The target is a DUF2188 domain-containing protein from Actinomycetota. Its binding site consists mostly of β-strands, which offer hydrophobic side chains, charged groups and backbone available for hydrogen bonding.

Target sequence: MAEGHTEPALGVETVVVTDSGQWAVELVVLYRDGVVRRRIDTYPTKARAEIAARMIKRGAERETRGPVNG

Starting binder, a 123-residue nanobody (VHH): EVQLLESGGGEVQPGGSLRLSCAASGFTVNSLFMSWYRQAPGKQREWVSTIFSSGSTYYAESVKGRFTISRDNAKNTLYLQMSSLRAEDTAVYYCATALPSPYWSDVFGFDYWGQGTLVTVKP

Backbone model:
Amino acid sequence: MAEGHTEPALGVETVVVTDSGQWAVELVVLYRDGVVRRRIDTYPTKARAEIAARMIKRGAERETRGPVNG
Amino acid sequence: EVQLLESGGGEVQPGGSLRLSCAASGFTVNSLFMSWYRQAPGKQREWVSTIFSSGSTYYAESVKGRFTISRDNAKNTLYLQMSSLRAEDTAVYYCATALPSPYWSDVFGFDYWGQGTLVTVKP
């Protein structure tokens, strides 16, 4: 059952893939019971996609983090 | 076509070590993310470990410090090195992967699974 995740994410990654002459960034979020993935955007060059992927990953890490626990 | 074939399972004594392999075809192991799952008799399948294309690795709490996920791009093969094995590690182990998603909404789960390899840790 991979829907309705209320648990904190275990990890967040971005993947750069080619798509029809462009470069897509996909977000992948790991949960205990599976993974969720989604395409975020496409870019004309690999370099731009890789820059965007880093920014998107950083933003997603902030959104998917649970409360800070000591 | 994407295919995954696990191997390396067998019988081992408690405290022993075993390395599982997952031979991949139809894609390269370093271009996607790949995971190991396991299923003990009468139980639901549970996540063991994931490696992402970046090289980042994640482990279930029950196997941290004992199992290591890795890949060999030249052989297009995913590995799970298991050590300090316990009776509760007895299960059929599966590797799994997902295709790059062309969809702009959330996609759940994995697209491809292997047939599994049995690991038995003797009591």

All structures, and every verdict on whether a substitution helped binding, were computed rather than measured. Numbering is sequential along each chain, and residues belong to the binder unless labeled as the target's.

In the starting model, the binder's CDR2 loop lay against target Glu13, Val28 and Leu30, while CDR3 ran along the target strand carrying Val35, Arg37 and Arg39.

## Variant 1: Ser53Val

Ser53, in CDR2, only grazed target Val15. The Ser53Val variant was predicted to bind far more tightly than the starting design and became the current lead. Valine packed against target Glu13 and Val15, the backbones of Val53 and Ser54 hydrogen-bonded to that glutamate, and Phe52 gained contact with target Gly11 and Val12. A compact hydrophobic side chain probably seated the whole loop better.

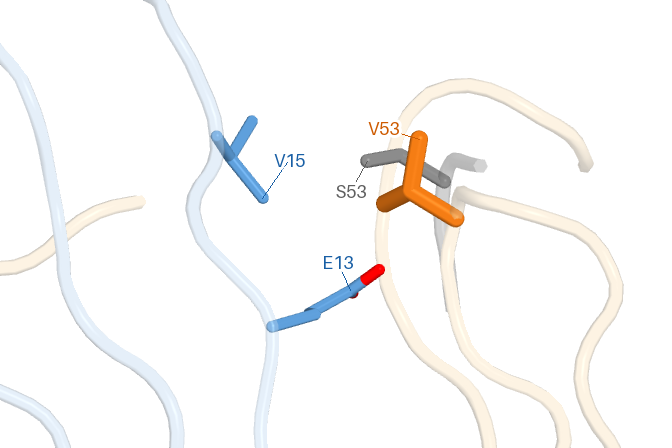
Ser53Val beside target Glu13 and Val15, with the old side chain gray, the new one orange and target residues blue. Each close-up shows one of several predicted models, with close polar atoms joined by dashes; the text counts only contacts that most of the models share.

## Variant 2: Phe108Leu

Phe108, in CDR3, rested against target His5, Asp33, Gly34 and Val36. Leucine here was predicted to disfavor binding strongly. No reliable binding arrangement emerged, suggesting that leucine could not replace the broad aromatic surface.

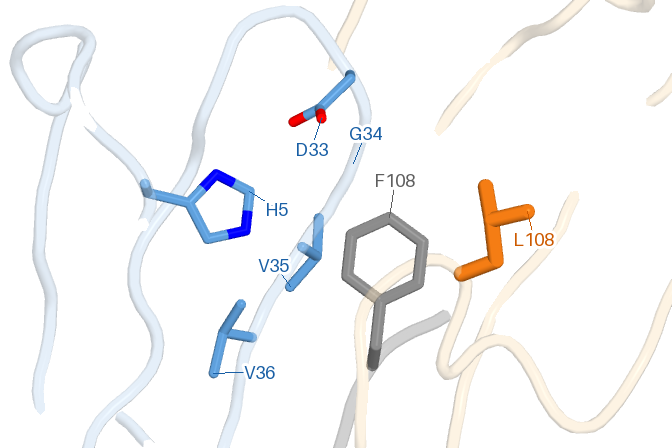
Phe108Leu overlaid on the earlier pose, near target His5 and Asp33 through Val36.

## Variant 3: Trp104Tyr

Trp104, in CDR3, lay across target Arg39, Ile40, Asp41 and Thr42. Predicted binding strength was higher with Trp104Tyr, which joined Ser53Val in the current lead. Tyrosine touched only target Arg39 and Ile40. The smaller ring may have fitted more comfortably, though the contacts alone did not explain the gain.

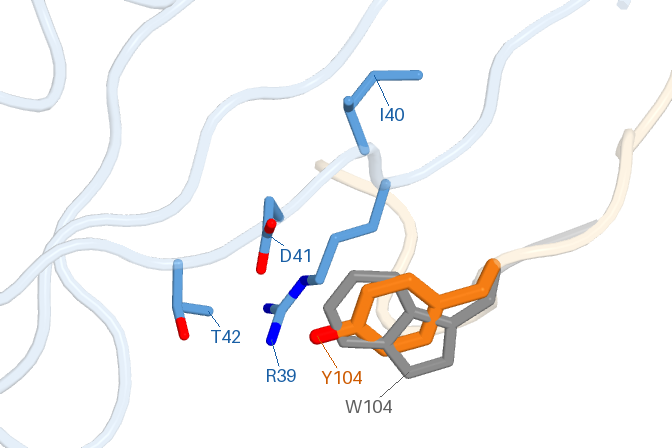
Trp104Tyr beside target Arg39 through Thr42.

## Variant 4: Val107Tyr

Val107, in CDR3, shared a backbone hydrogen bond with target Arg37. With Val107Tyr, the binder was expected to bind much less tightly. Tyrosine kept the bond and packed against the arginine, but Val53 lost its packing on target Glu13. Accommodating the ring may have disturbed the fit elsewhere.

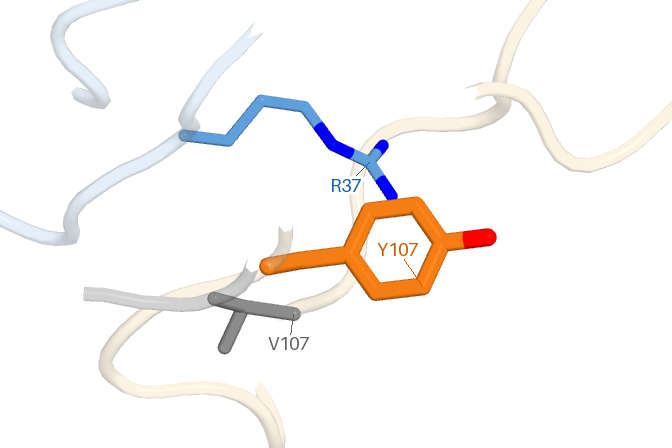
Val107Tyr beside target Arg37.

## Variant 5: Gly109Pro

Gly109, in CDR3, was hydrogen-bonded backbone to backbone with target Val35. There was reason to expect that Gly109Pro would make binding much weaker. The binder could not be placed with confidence. Proline adds bulk, restricts the backbone and lacks an amide hydrogen, any of which could upset close strand pairing.

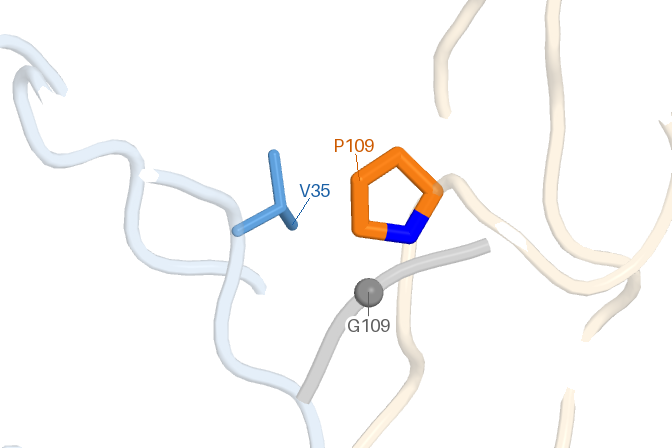
Gly109Pro overlaid on the earlier pose, near target Val35.

## Variant 6: Gly109Ile

Isoleucine replaced the same glycine, the backbone partner of target Val35. When Gly109Ile was modeled, the complex was destabilized. The binder shifted, the bond disappeared, and isoleucine merely brushed target Asp33 and Gly34. Phe52 and Val53 lost contacts, while Tyr37, Ser56 and Tyr58 gained hydrogen bonds. There was apparently no room for this side chain in the original arrangement.

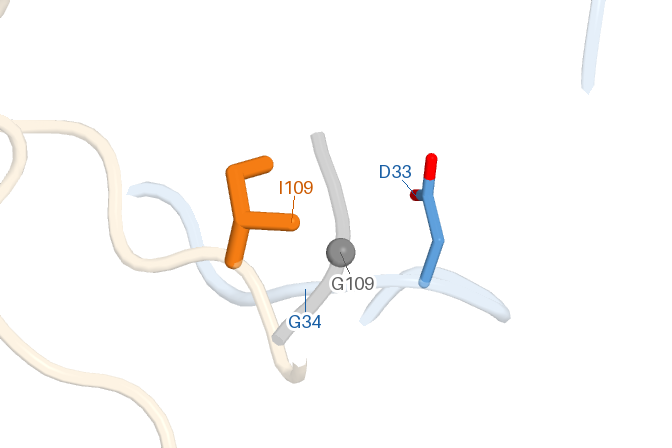
Gly109Ile near target Asp33 and Gly34, with the old binder overlaid on the new pose.

## Variant 7: Phe52Leu

Phe52, in CDR2, covered target Gly11, Val12, Glu13, Val28 and Leu30. The Phe52Leu variant was predicted to bind far less tightly than the current lead. Its placement was uncertain. Leucine is also hydrophobic, but spanning these two strands probably required the flat ring.

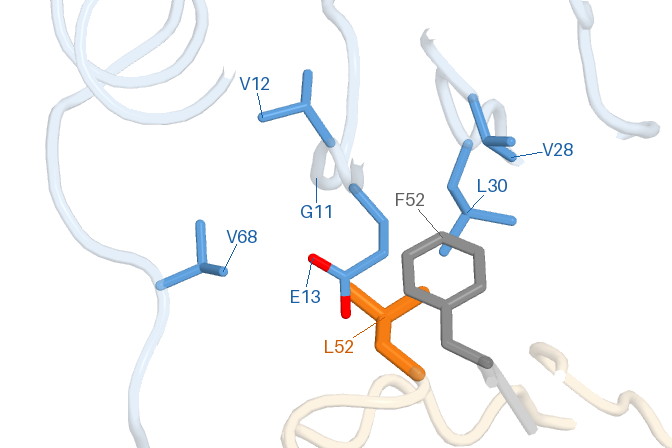
Phe52Leu among target Gly11, Val12, Glu13, Val28 and Leu30.

## Variant 8: Tyr103Glu

Tyr103, in CDR3, paired its backbone with that of target Arg39. Tyr103Glu had a roughly neutral influence on predicted binding and was not carried forward. Glutamate made the same hydrogen bond, so the side chain's identity seemed to matter little.

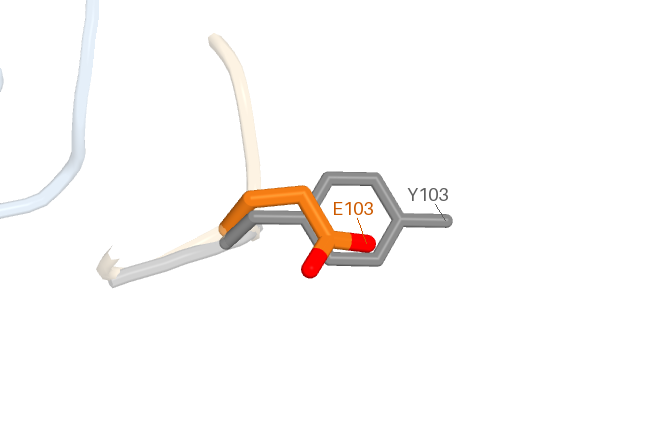
Tyr103Glu, with no target residue near enough to be drawn.

## Variant 9: Pro102Ser

Pro102, in CDR3, made only glancing contact with target Arg39. Computed binding strength for Pro102Ser was lower than for the current lead. Serine touched that arginine just as lightly, so contacts did not explain the loss. Proline's rigidity may have helped shape the loop.

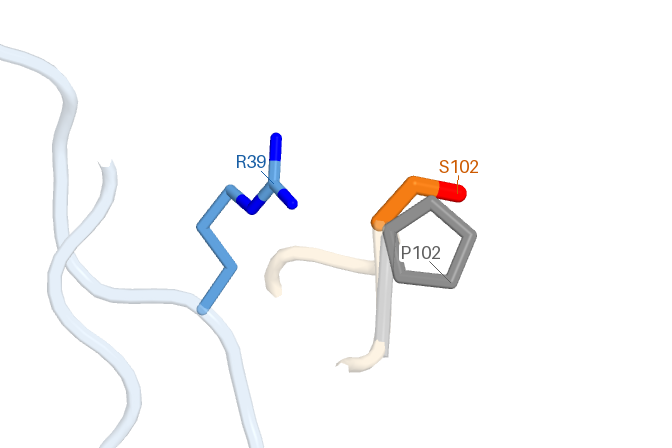
Pro102Ser beside target Arg39.

## Variant 10: Gly109Tyr

This substitution put an aromatic ring on the residue that paired with target Val35. With Gly109Tyr, the binder was expected to bind far less tightly. Modeling gave no dependable complex. Like proline and isoleucine, tyrosine probably lacked the small size or backbone freedom needed here.

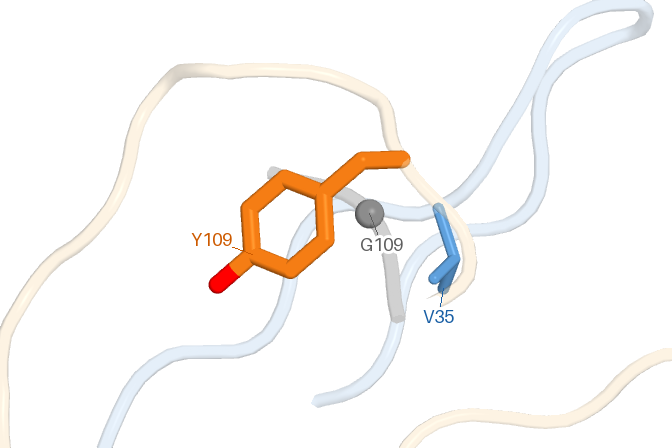
Gly109Tyr beside target Val35.

## Variant 11: Phe108Leu

Phe108Leu was now tried with Tyr104 present, where Phe108 contacted target Asp33, Gly34 and Val36. The calculations gave reason to expect much weaker binding. Leucine only skimmed target His5, Val35 and Val36, while Val53 lost its packing and Ser101 its bond to target Glu26. The ring may therefore have steadied more than its immediate surroundings.

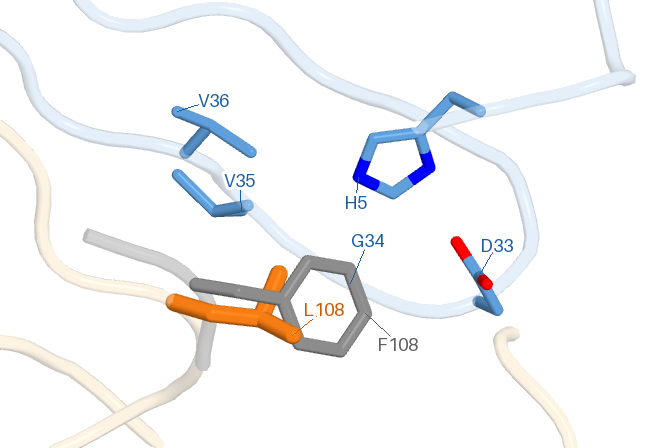
Phe108Leu near target His5 and Asp33 through Val36.

## Variant 12: Val53Trp

Val53 sat against target Glu13 and Val15, with a backbone hydrogen bond to the former. When Val53Trp was modeled, the complex was greatly destabilized. No convincing arrangement was found. A space that suited valine better than serine was probably too small for tryptophan.

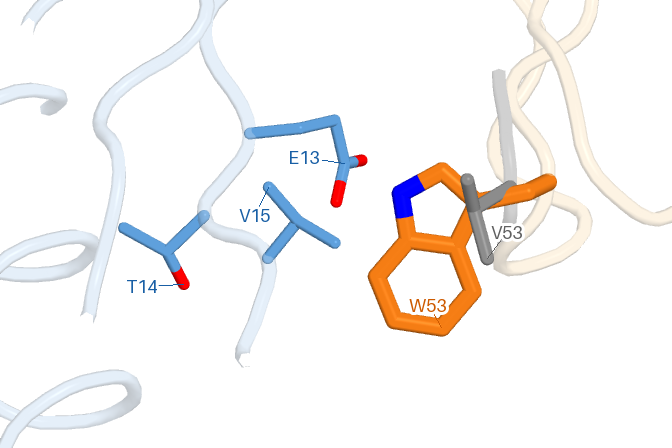
Val53Trp beside target Glu13, Thr14 and Val15.

## Variant 13: Asp106Tyr

Asp106, in CDR3, touched target Val36 and formed a salt bridge with target Arg38. The Asp106Tyr variant was predicted to bind far less tightly than the current lead. Tyrosine packed against both residues, but neutral contact apparently could not replace the charge pairing.

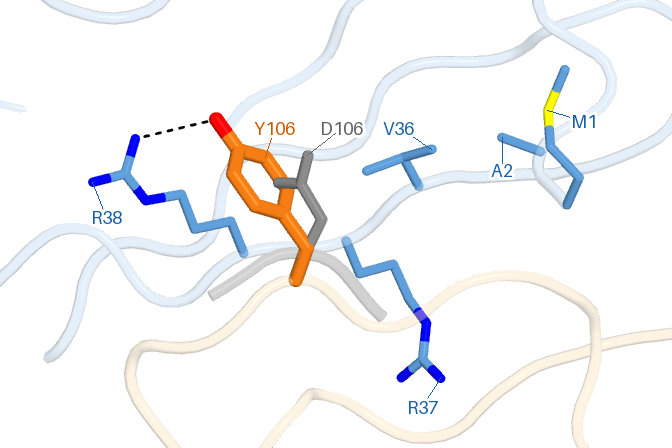
Asp106Tyr near target Met1, Ala2 and Val36 through Arg38.

## Variant 14: Asp111Val

Asp111, late in CDR3, formed a salt bridge with target Arg37. Valine at this position strongly disfavored binding in the prediction. The binder's position was left unresolved, plausibly because the arginine had lost its countercharge.

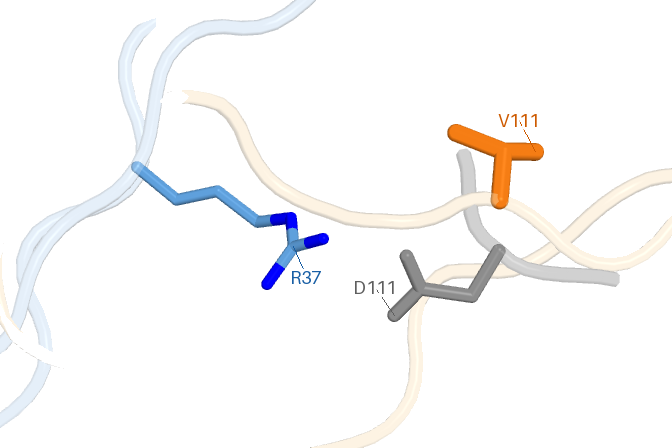
Asp111Val overlaid on the earlier pose, near target Arg37.

## Variant 15: Ser101Gly

Ser101, in CDR3, touched target Arg38 and hydrogen-bonded through its backbone to target Glu26. Predicted binding strength for Ser101Gly fell below that of the current lead. Glycine's backbone bonded to target Glu26 and Arg39, but the contact with target Arg38 vanished, as did Tyr104's packing. Added flexibility may have loosened this stretch.

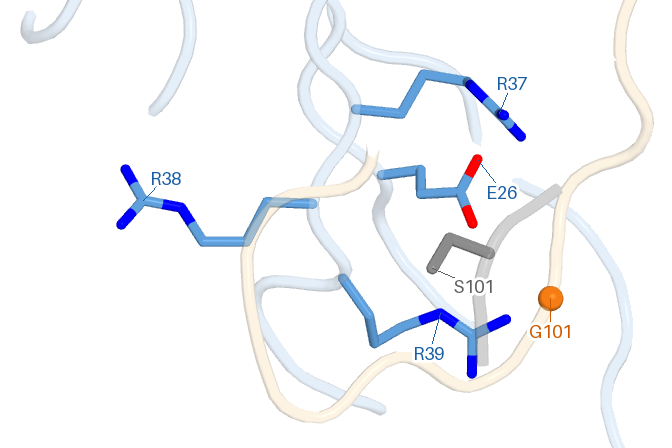
Ser101Gly near target Glu26 and Arg37 through Arg39.

## Variant 16: Asp106His

Histidine replaced the aspartate that touched target Val36 and paired with the charge of target Arg38. With Asp106His, the binder was expected to bind much less tightly. Histidine lay against the arginine without a salt bridge, and Tyr103 lost its backbone bond to target Arg39. As with tyrosine, the missing negative charge was the likely cause.

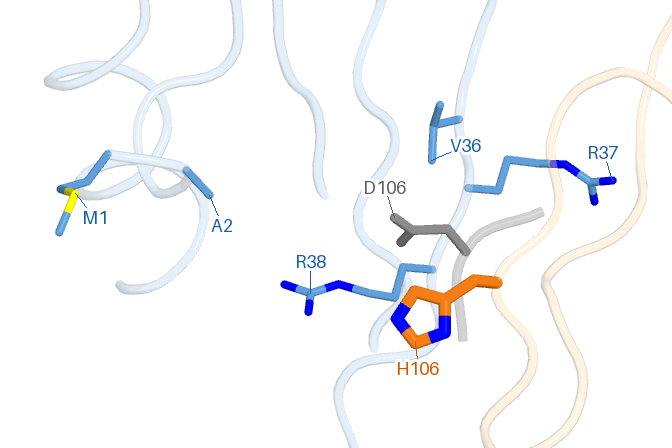
Asp106His near target Met1, Ala2 and Val36 through Arg38.

## Variant 17: Pro102Arg

Pro102 sat at the fringe of the interface, just reaching target Arg39. There was reason to expect that Pro102Arg would make binding far weaker. Arginine scarcely contacted target Asp19 and Arg39. Tyr58 gained a hydrogen bond to target Glu13, but Val53 lost its own, and Phe52 lost contact with target Gly11 and Val12. Removing proline may again have relaxed the loop, with positive charge near target Arg39 perhaps adding to the cost.

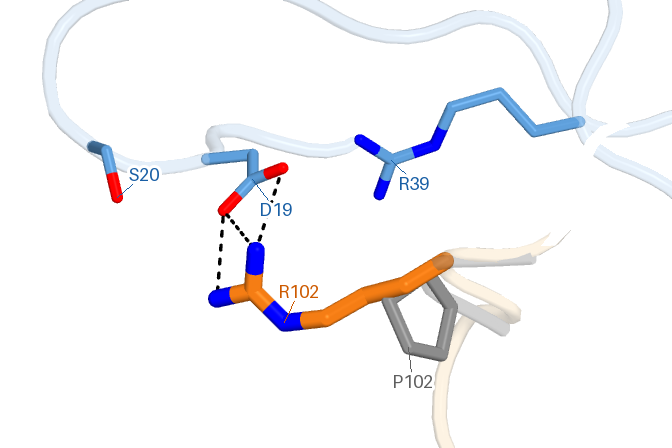
Pro102Arg near target Asp19, Ser20 and Arg39.

## What the target favored

The best design combined Ser53Val and Trp104Tyr. It was predicted to bind far more tightly than the starting nanobody, with moderate confidence in the modeled interface.

Final sequence: EVQLLESGGGEVQPGGSLRLSCAASGFTVNSLFMSWYRQAPGKQREWVSTIFVSGSTYYAESVKGRFTISRDNAKNTLYLQMSSLRAEDTAVYYCATALPSPYYSDVFGFDYWGQGTLVTVKP

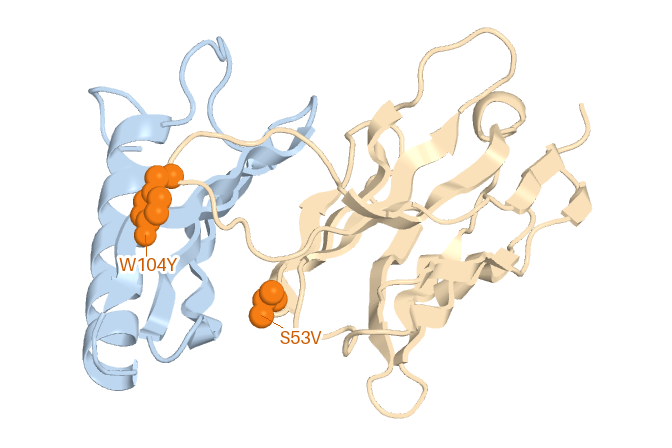
The final complex, with the target pale blue, the binder pale orange and the Ser53Val and Trp104Tyr side chains as orange spheres.

In CDR2, the predictions favored an aromatic ring at position 52 across the target's strands and a compact hydrophobic residue at 53 beside target Val15. In CDR3, they favored backbone pairing of positions 103, 107 and 109 with target Arg39, Arg37 and Val35, supported by acidic residues at 106 and 111 facing target Arg38 and Arg37. They also preferred phenylalanine at 108, tyrosine over tryptophan at 104, and retention of Ser101 and Pro102, probably for loop shape. Position 103 tolerated glutamate.

The predictions argued against replacing Gly109, putting large rings at 53 or 107, trading the phenylalanine at 52 or 108 for leucine, and removing either salt bridge.